# Side-chain changes in a minibinder for a DUF1854 protein

The target is a bacterial DUF1854 domain-containing protein.

Target sequence: MMVMSESDAAQGNGKPAKKHAVTPITVTHPENVDLASVRLFREPAWTLRLTIDGDRSYTRVKIVRAAPLSHPQRYVCFLDAKDEEICMFPDLKQVDEQMLQIIEEELDRRYLTSTIERVDTVRNEFGASYWEVTTNRGEREFVVQNAAENAQWLGEHRLLLVDVDGNRFEIPDLNRLDSKSLGLVEMVL

Starting binder sequence: MNYEEFIKLLKKFFKKYGIKFDPNSKKYKKLLKEFFKDFLIFGKGNYYFYFKIYLLYIKKVLK

The two are predicted to dock like this:
Amino acid sequence: MMVMSESDAAQGNGKPAKKHAVTPITVTHPENVDLASVRLFREPAWTLRLTIDGDRSYTRVKIVRAAPLSHPQRYVCFLDAKDEEICMFPDLKQVDEQMLQIIEEELDRRYLTSTIERVDTVRNEFGASYWEVTTNRGEREFVVQNAAENAQWLGEHRLLLVDVDGNRFEIPDLNRLDSKSLGLVEMVL
Amino acid sequence: MNYEEFIKLLKKFFKKYGIKFDPNSKKYKKLLKEFFKDFLIFGKGNYYFYFKIYLLYIKKVLK
């Protein structure tokens, strides 16, 4: 049985004066949304929209993961403009290729992280480290404060850094760094 | 913020939604430490948003 829930779609539908265009509006509770009924599309190119077939549409949608670092392949959540749940799925195994591409593009943008390819210099001063690195997105200079929070290990060899401005940097595998870079990382951490 | 402070804030947030959990149980301990690492990398500056996402995960997965 469909559960009627208050819809937040009105603010993002692009036609706020009209909610009942084709069929009576029925609101499916988030836990009952069928992934096969979900359609994602960009129209125009910079606006992500979502339609639940026979239910409702959203004109501004966010896509997030619950654990993007630890479990990057699990639990995709779709949120409306007010950050309320539209639906959430444990995996994307049943998602068609077109929809999967949109989802992956949005997740890549939201969780953007620069990959450190070489550490050129690093120095420590009273709880802050000052980095100069070469990344897949060019050369970067940044400051990491409070390493307990902003330098996180995933396993023994993967390092994530957050700078004072919130920019994210990753060393995917310390063992693949050149010896100078590895020595510099080990010196400050 | 350390892990203990994170758990205190998360418990306070979940209490508003009527959800209680034992952070030291086998069911939750590993998951919460994983959430904490994700939170430190992606969630600082917007803890309300990420705590809401963690609430949704727990409701859906760990019923």

Every structure and binding outcome here is a computer prediction, and none comes from a laboratory measurement.

## Trial 1: p.Phe42Leu

Problem: The starting design is the incumbent. What happens when Phe42, in the binder's helix 2, becomes leucine?

Solution: The change is computed to be unfavorable, and the incumbent stays. The phenylalanine ring lies against the target's Pro68, Leu69, Tyr111 and Arg168. With leucine, the binder cannot be placed reliably on the target, so there are no new contacts to compare. A smaller, branched side chain may be a poor substitute for a flat ring here.

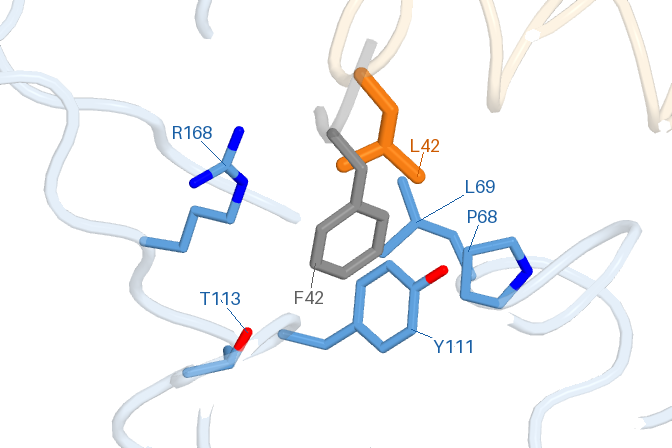
The p.Phe42Leu site, with the old side chain in gray, the new one in orange, and target residues including Pro68, Leu69, Tyr111 and Arg168 in blue. Here and below, any dashes link polar atoms that lie close in one sampled model; the description keeps to bonds found in a majority of the models.

## Trial 2: p.Phe49Leu

Problem: How does the same exchange fare at binder position 49, in helix 3?

Solution: It comes out ahead in the prediction, giving a new incumbent. Phe49 touches the target's Val64, Leu79 and Asp83, while Leu49 keeps only Asp83. However, binder Leu56 now reaches target Cys77 and Met88, and binder Lys60 gains a salt bridge to target Glu31. Less bulk at 49 may let the rest of the helix settle more closely.

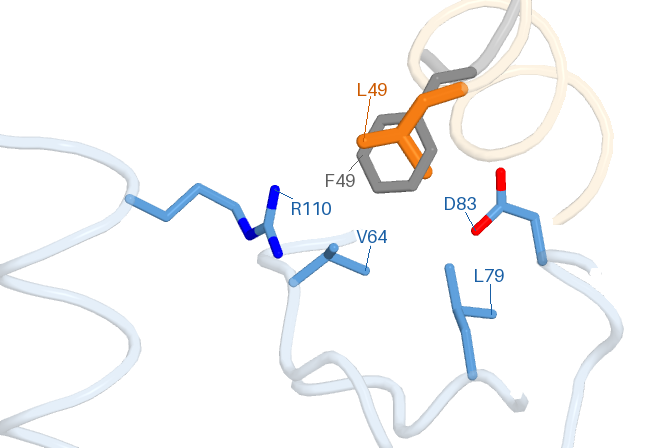
The p.Phe49Leu change beside target Val64, Leu79, Asp83 and Arg110.

## Trial 3: p.Lys37Gln and p.Leu40Phe

Problem: What if binder helix 2 takes a neutral glutamine at 37 and an aromatic ring at 40?

Solution: The pair scores far below the incumbent and is dropped. Lys37 hydrogen-bonds to the backbone of target Trp153 and rests on Leu154, whereas Gln37 only grazes target Leu69. Phe40 keeps the leucine's contact with target Gln152 but loses Glu149. Binder Lys44 trades its salt bridge with Glu149 for a backbone hydrogen bond, and binder Ile41 leaves Gln152. This edge of the interface appears to loosen, though neither change can be blamed alone.

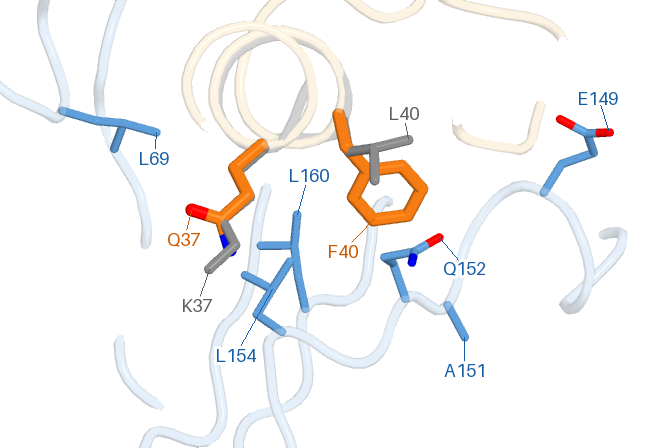
The p.Lys37Gln and p.Leu40Phe changes, with the old binder overlaid on the new pose, near target Leu69, Glu149, Gln152 and Leu154.

## Trial 4: p.Leu56Ile

Problem: Does it matter if Leu56, in binder helix 3, becomes its isomer isoleucine?

Solution: Yes, the change is computed to be favorable and is carried forward. Leu56 meets the target's Cys77, Glu85 and Met88, while Ile56 meets only Glu85. Isoleucine branches closer to the backbone and so has a different shape, but the contacts do not explain the gain.

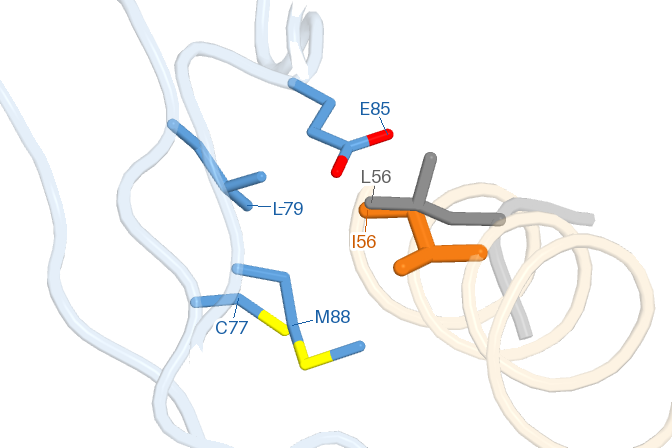
The p.Leu56Ile change among target Cys77, Leu79, Glu85 and Met88.

## Trial 5: p.Met1Phe

Problem: What does phenylalanine do in place of methionine at the binder's N-terminus?

Solution: It scores about level with the incumbent, so Met1 stays. Either residue hydrogen-bonds to target Glu149 through its own backbone, which may be why the side chain matters little. Binder Tyr48 loses its contact with target Asp83 at no evident cost.

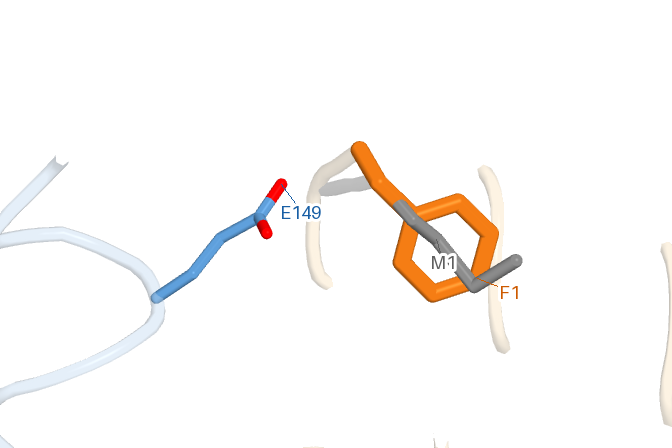
The p.Met1Phe change next to target Glu149.

## Trial 6: p.Phe42Met and p.Ile56Ser

Problem: Suppose the binder has a flexible methionine at 42 and a small, polar serine at 56. Where does it land?

Solution: It comes out far behind in the prediction, and neither change is kept. Met42 holds on to target Pro68 but gives up the ring's contacts with Leu69, Tyr111 and Arg168. Ser56 hydrogen-bonds to target Glu85, where isoleucine offers packing. The binder shifts, gaining contacts with target Ala67 and Ser70 while its Met1 leaves target Glu149 and its Lys37 leaves target Trp153 and Leu154. Lost hydrophobic packing is a plausible cause, but each change's share is unknown.

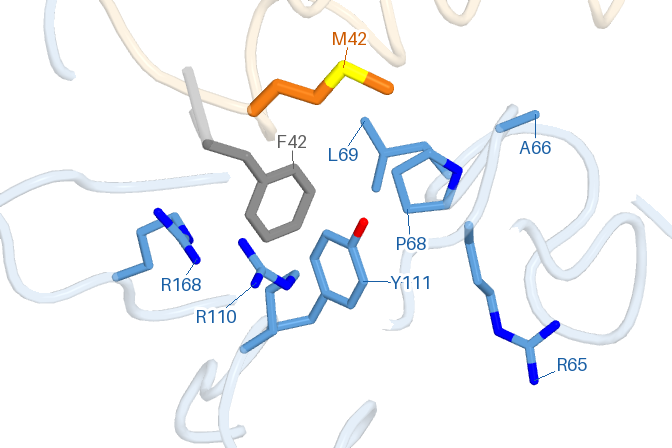
The p.Phe42Met change with nearby target residues, including Pro68, Leu69, Tyr111 and Arg168.

## Trial 7: p.Tyr48Phe

Problem: What follows from removing the hydroxyl of Tyr48, in binder helix 3?

Solution: The prediction hardly moves, and the incumbent stands. Tyr48 leans on target Asp83, which Phe48 only brushes, and binder Lys52 stops packing against target Glu84. These contacts seem to contribute little.

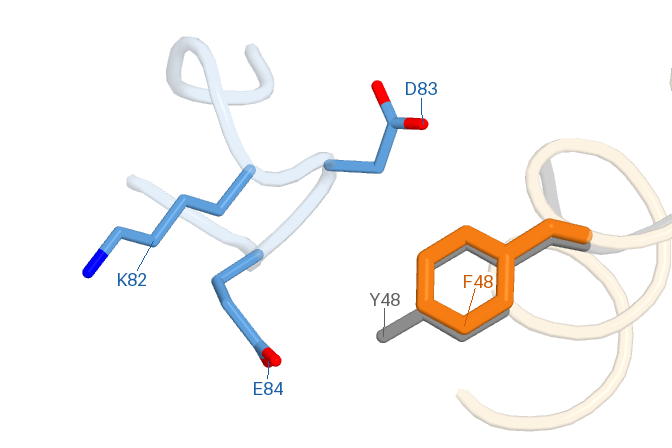
The p.Tyr48Phe change beside target Lys82, Asp83 and Glu84.

## Trial 8: p.Asp38Phe

Problem: How does the binder respond when the small, acidic Asp38 in helix 2 becomes phenylalanine?

Solution: The change is computed to be strongly unfavorable and is discarded. Asp38 sits against the target's Pro68 and Leu69. Phe38 keeps both and adds Tyr111, but binder Phe42 loses Pro68 and Leu69, and binder Lys37 loses target Leu154. The new ring seems to compete with Phe42 for the same surface, and added packing along helix 3 does not compensate.

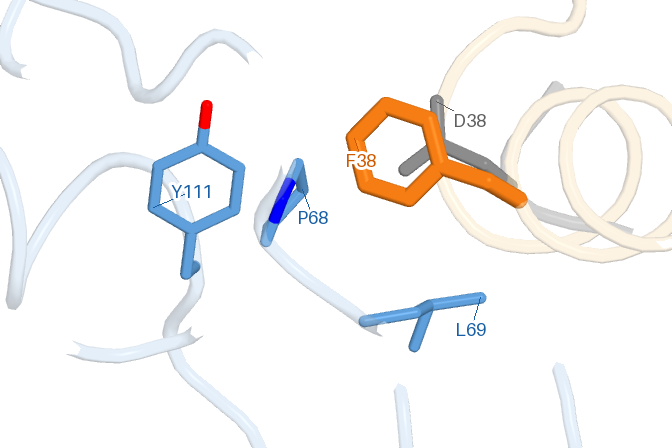
The p.Asp38Phe change with target Pro68, Leu69 and Tyr111.

## Trial 9: p.Phe42Ile and p.Tyr48Lys

Problem: What about a branched isoleucine at binder position 42, together with a positively charged lysine at 48?

Solution: This design scores far below the incumbent, which remains in place. Ile42 touches the same target residues as the ring: Pro68, Leu69, Tyr111 and Arg168. Lys48 loses target Asp83 and finds no lasting partner. Packing also disappears between binder Lys52 and target Glu84, and between binder Tyr57 and target Ala67. Isoleucine may reach the ring's neighbors without fitting them as well, in keeping with trial 1, but Lys48 could also be responsible.

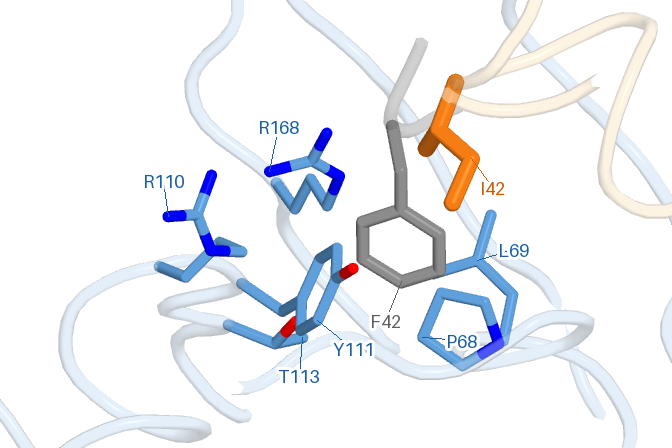
The p.Phe42Ile change amid target residues including Pro68, Leu69, Tyr111 and Arg168.

## Trial 10: p.Asp38Tyr

Problem: Tyrosine is a ring that can also hydrogen-bond. How does it fare at binder position 38?

Solution: It comes out behind in the prediction, so Asp38 stays. Tyr38 keeps target Pro68, loses Leu69, and hydrogen-bonds to target Tyr111 and the backbone of Arg65. Elsewhere, packing is gained at target Leu69 and Cys77 and lost at Asp83 and Glu84. Taken with trial 8, this suggests that the site prefers aspartate's small size or its charge, even over new hydrogen bonds.

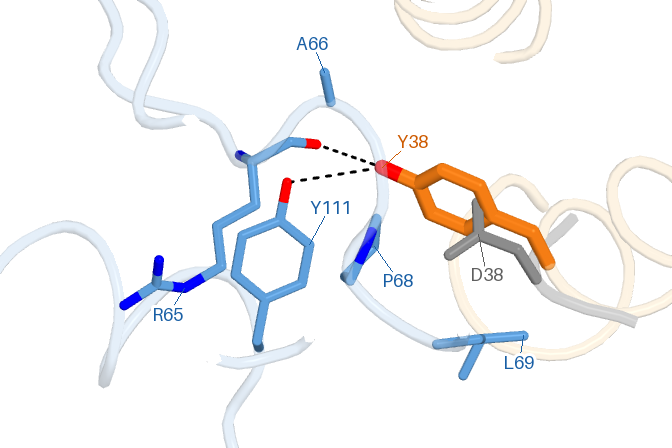
The p.Asp38Tyr change near target Arg65, Ala66, Pro68, Leu69 and Tyr111.

## Trial 11: p.Ser25Lys and p.Lys60Tyr

Problem: The binder gains a lysine at loop position 25 and exchanges another for tyrosine at 60, in helix 3. What is the net effect?

Solution: The pair scores above the incumbent and replaces it. Lys60 touches target Met88 and forms salt bridges with Glu31 and Glu85. Tyr60 gives up those bridges and nestles against target Tyr75, Met88 and Pro90, whose largely nonpolar surfaces suit a ring. Binder Ile56 gains target Cys77, binder Tyr57 takes over from Val61 against target Tyr75, and binder Tyr48 leaves target Asp83. Position 25 has no stable target contact before or after, so Tyr60 is the likelier contributor, although it is never tested alone.

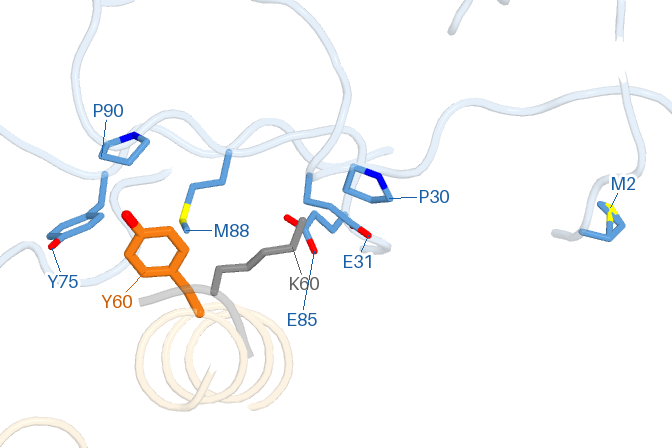
The p.Lys60Tyr change with target residues including Glu31, Tyr75, Glu85, Met88 and Pro90.

## Trial 12: p.Lys33Ile

Problem: What comes of replacing charged Lys33, in binder helix 2, with hydrophobic isoleucine?

Solution: The change is computed to be roughly neutral and is not adopted. Neither side chain makes a lasting contact with the target, which probably accounts for the indifference.

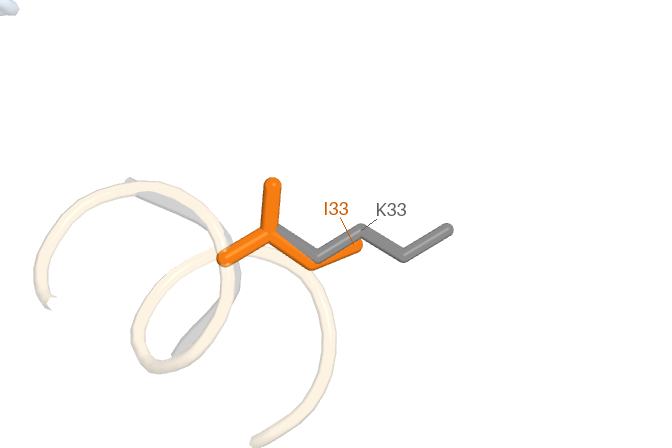
The p.Lys33Ile change, with no target residue near enough to draw.

## Trial 13: p.Phe14Leu

Problem: And if Phe14, in binder helix 1, shrinks to leucine?

Solution: The variant comes out far behind in the prediction, and Phe14 is retained. Neither residue steadily touches the target, yet the interface changes. Target Glu149 loses its packing with binder Leu40 and its salt bridge with binder Lys44, while new hydrogen bonds form to target Leu69, Ser70 and Lys82. One possible reading is that Phe14 supports the binder's own fold and so positions the helices that face the target.

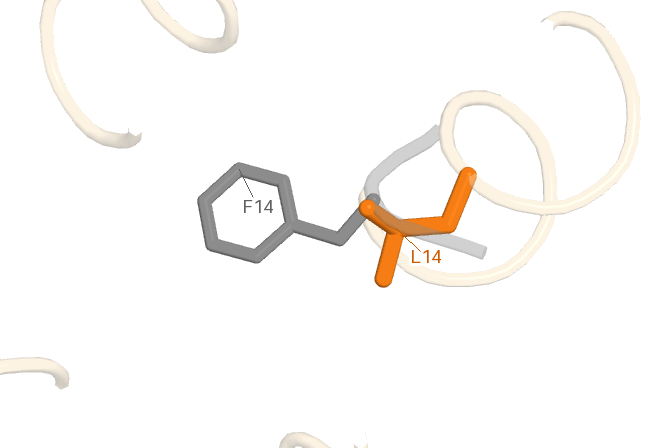
The p.Phe14Leu change, too far from the target for any of its residues to appear.

## Trial 14: p.Phe42Tyr

Problem: What happens when the binder's Phe42 gains a hydroxyl?

Solution: The design scores about the same as the incumbent, which stays. Tyr42 preserves the contacts with target Pro68, Leu69, Tyr111 and Arg168. Since the designs carrying leucine, methionine or isoleucine here all fall behind, the aromatic ring is probably what this site rewards.

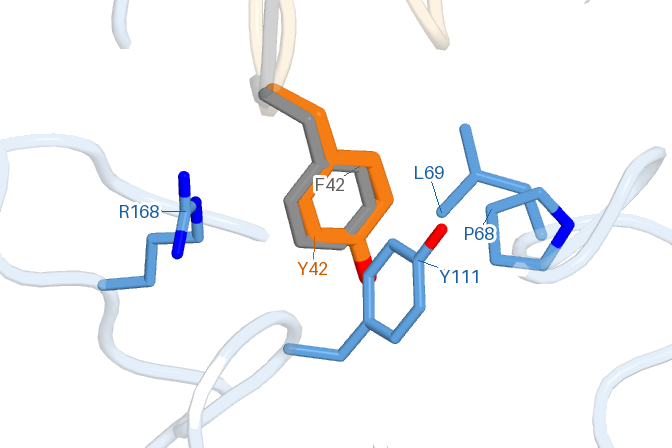
The p.Phe42Tyr change against target Pro68, Leu69, Tyr111 and Arg168.

## Trial 15: p.Tyr60Phe

Problem: Conversely, what happens when the binder's Tyr60 loses its hydroxyl?

Solution: The two designs come out about even in the prediction, and Tyr60 is kept. Both rings lie against target Tyr75, Met88 and Pro90, which suggests that the packing depends on the ring and owes little to the hydroxyl.

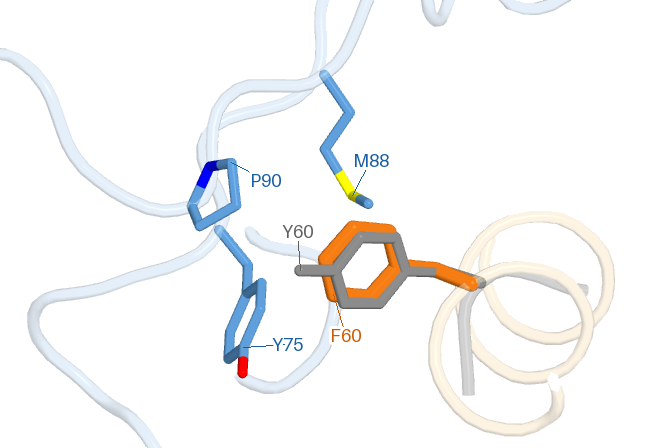
The p.Tyr60Phe change against target Tyr75, Met88 and Pro90.

## The resulting design: p.Ser25Lys, p.Phe49Leu, p.Leu56Ile and p.Lys60Tyr

The best design overall is the incumbent from trial 11. It scores far above the starting design, and its interface is predicted with confidence.

Final binder sequence: MNYEEFIKLLKKFFKKYGIKFDPNKKKYKKLLKEFFKDFLIFGKGNYYLYFKIYLIYIKYVLK

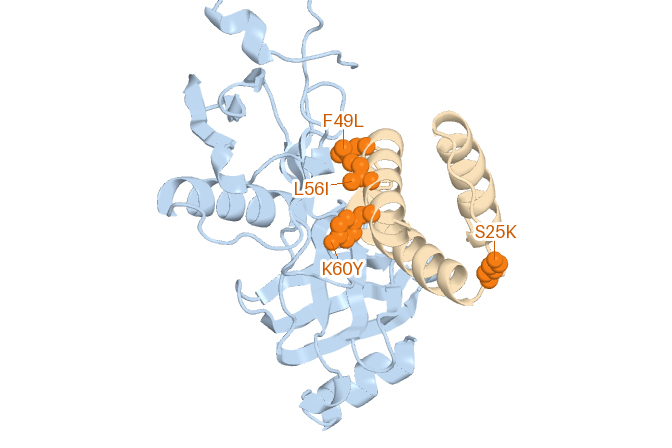
The whole final complex, with the target in pale blue, the binder in pale orange, and side chains that differ from the start as orange spheres.

## What does this target want from a binder?

On binder helix 2, the predictions favor an aromatic ring at 42, either phenylalanine or tyrosine, against target Pro68, Leu69, Tyr111 and Arg168, with the small Asp38 beside it. The binder's nonpolar Leu40 and Ile41 cover target Glu149, Gln152 and Leu160. Flanking them, binder Lys37 hydrogen-bonds to the backbone of target Trp153, and the binder's loop residue Lys44 pairs with target Glu149.

On binder helix 3, they favor leucine over phenylalanine at 49 and isoleucine over leucine at 56. The best design also has a ring at 60 against target Tyr75, Met88 and Pro90, where tyrosine and phenylalanine serve about equally. Binder Ile53 and Tyr57 pack around target Ala66, and binder Lys52 pairs with target Glu84, though these positions are never varied.

The predictions argue against large rings at binder position 38, nonaromatic side chains at 42, and the combination of Gln37 with Phe40. Serine at 56 and lysine at 48 are suspect, but each appears only alongside a change at 42. They also favor keeping the binder's Phe14 over leucine, even though it lies away from the interface.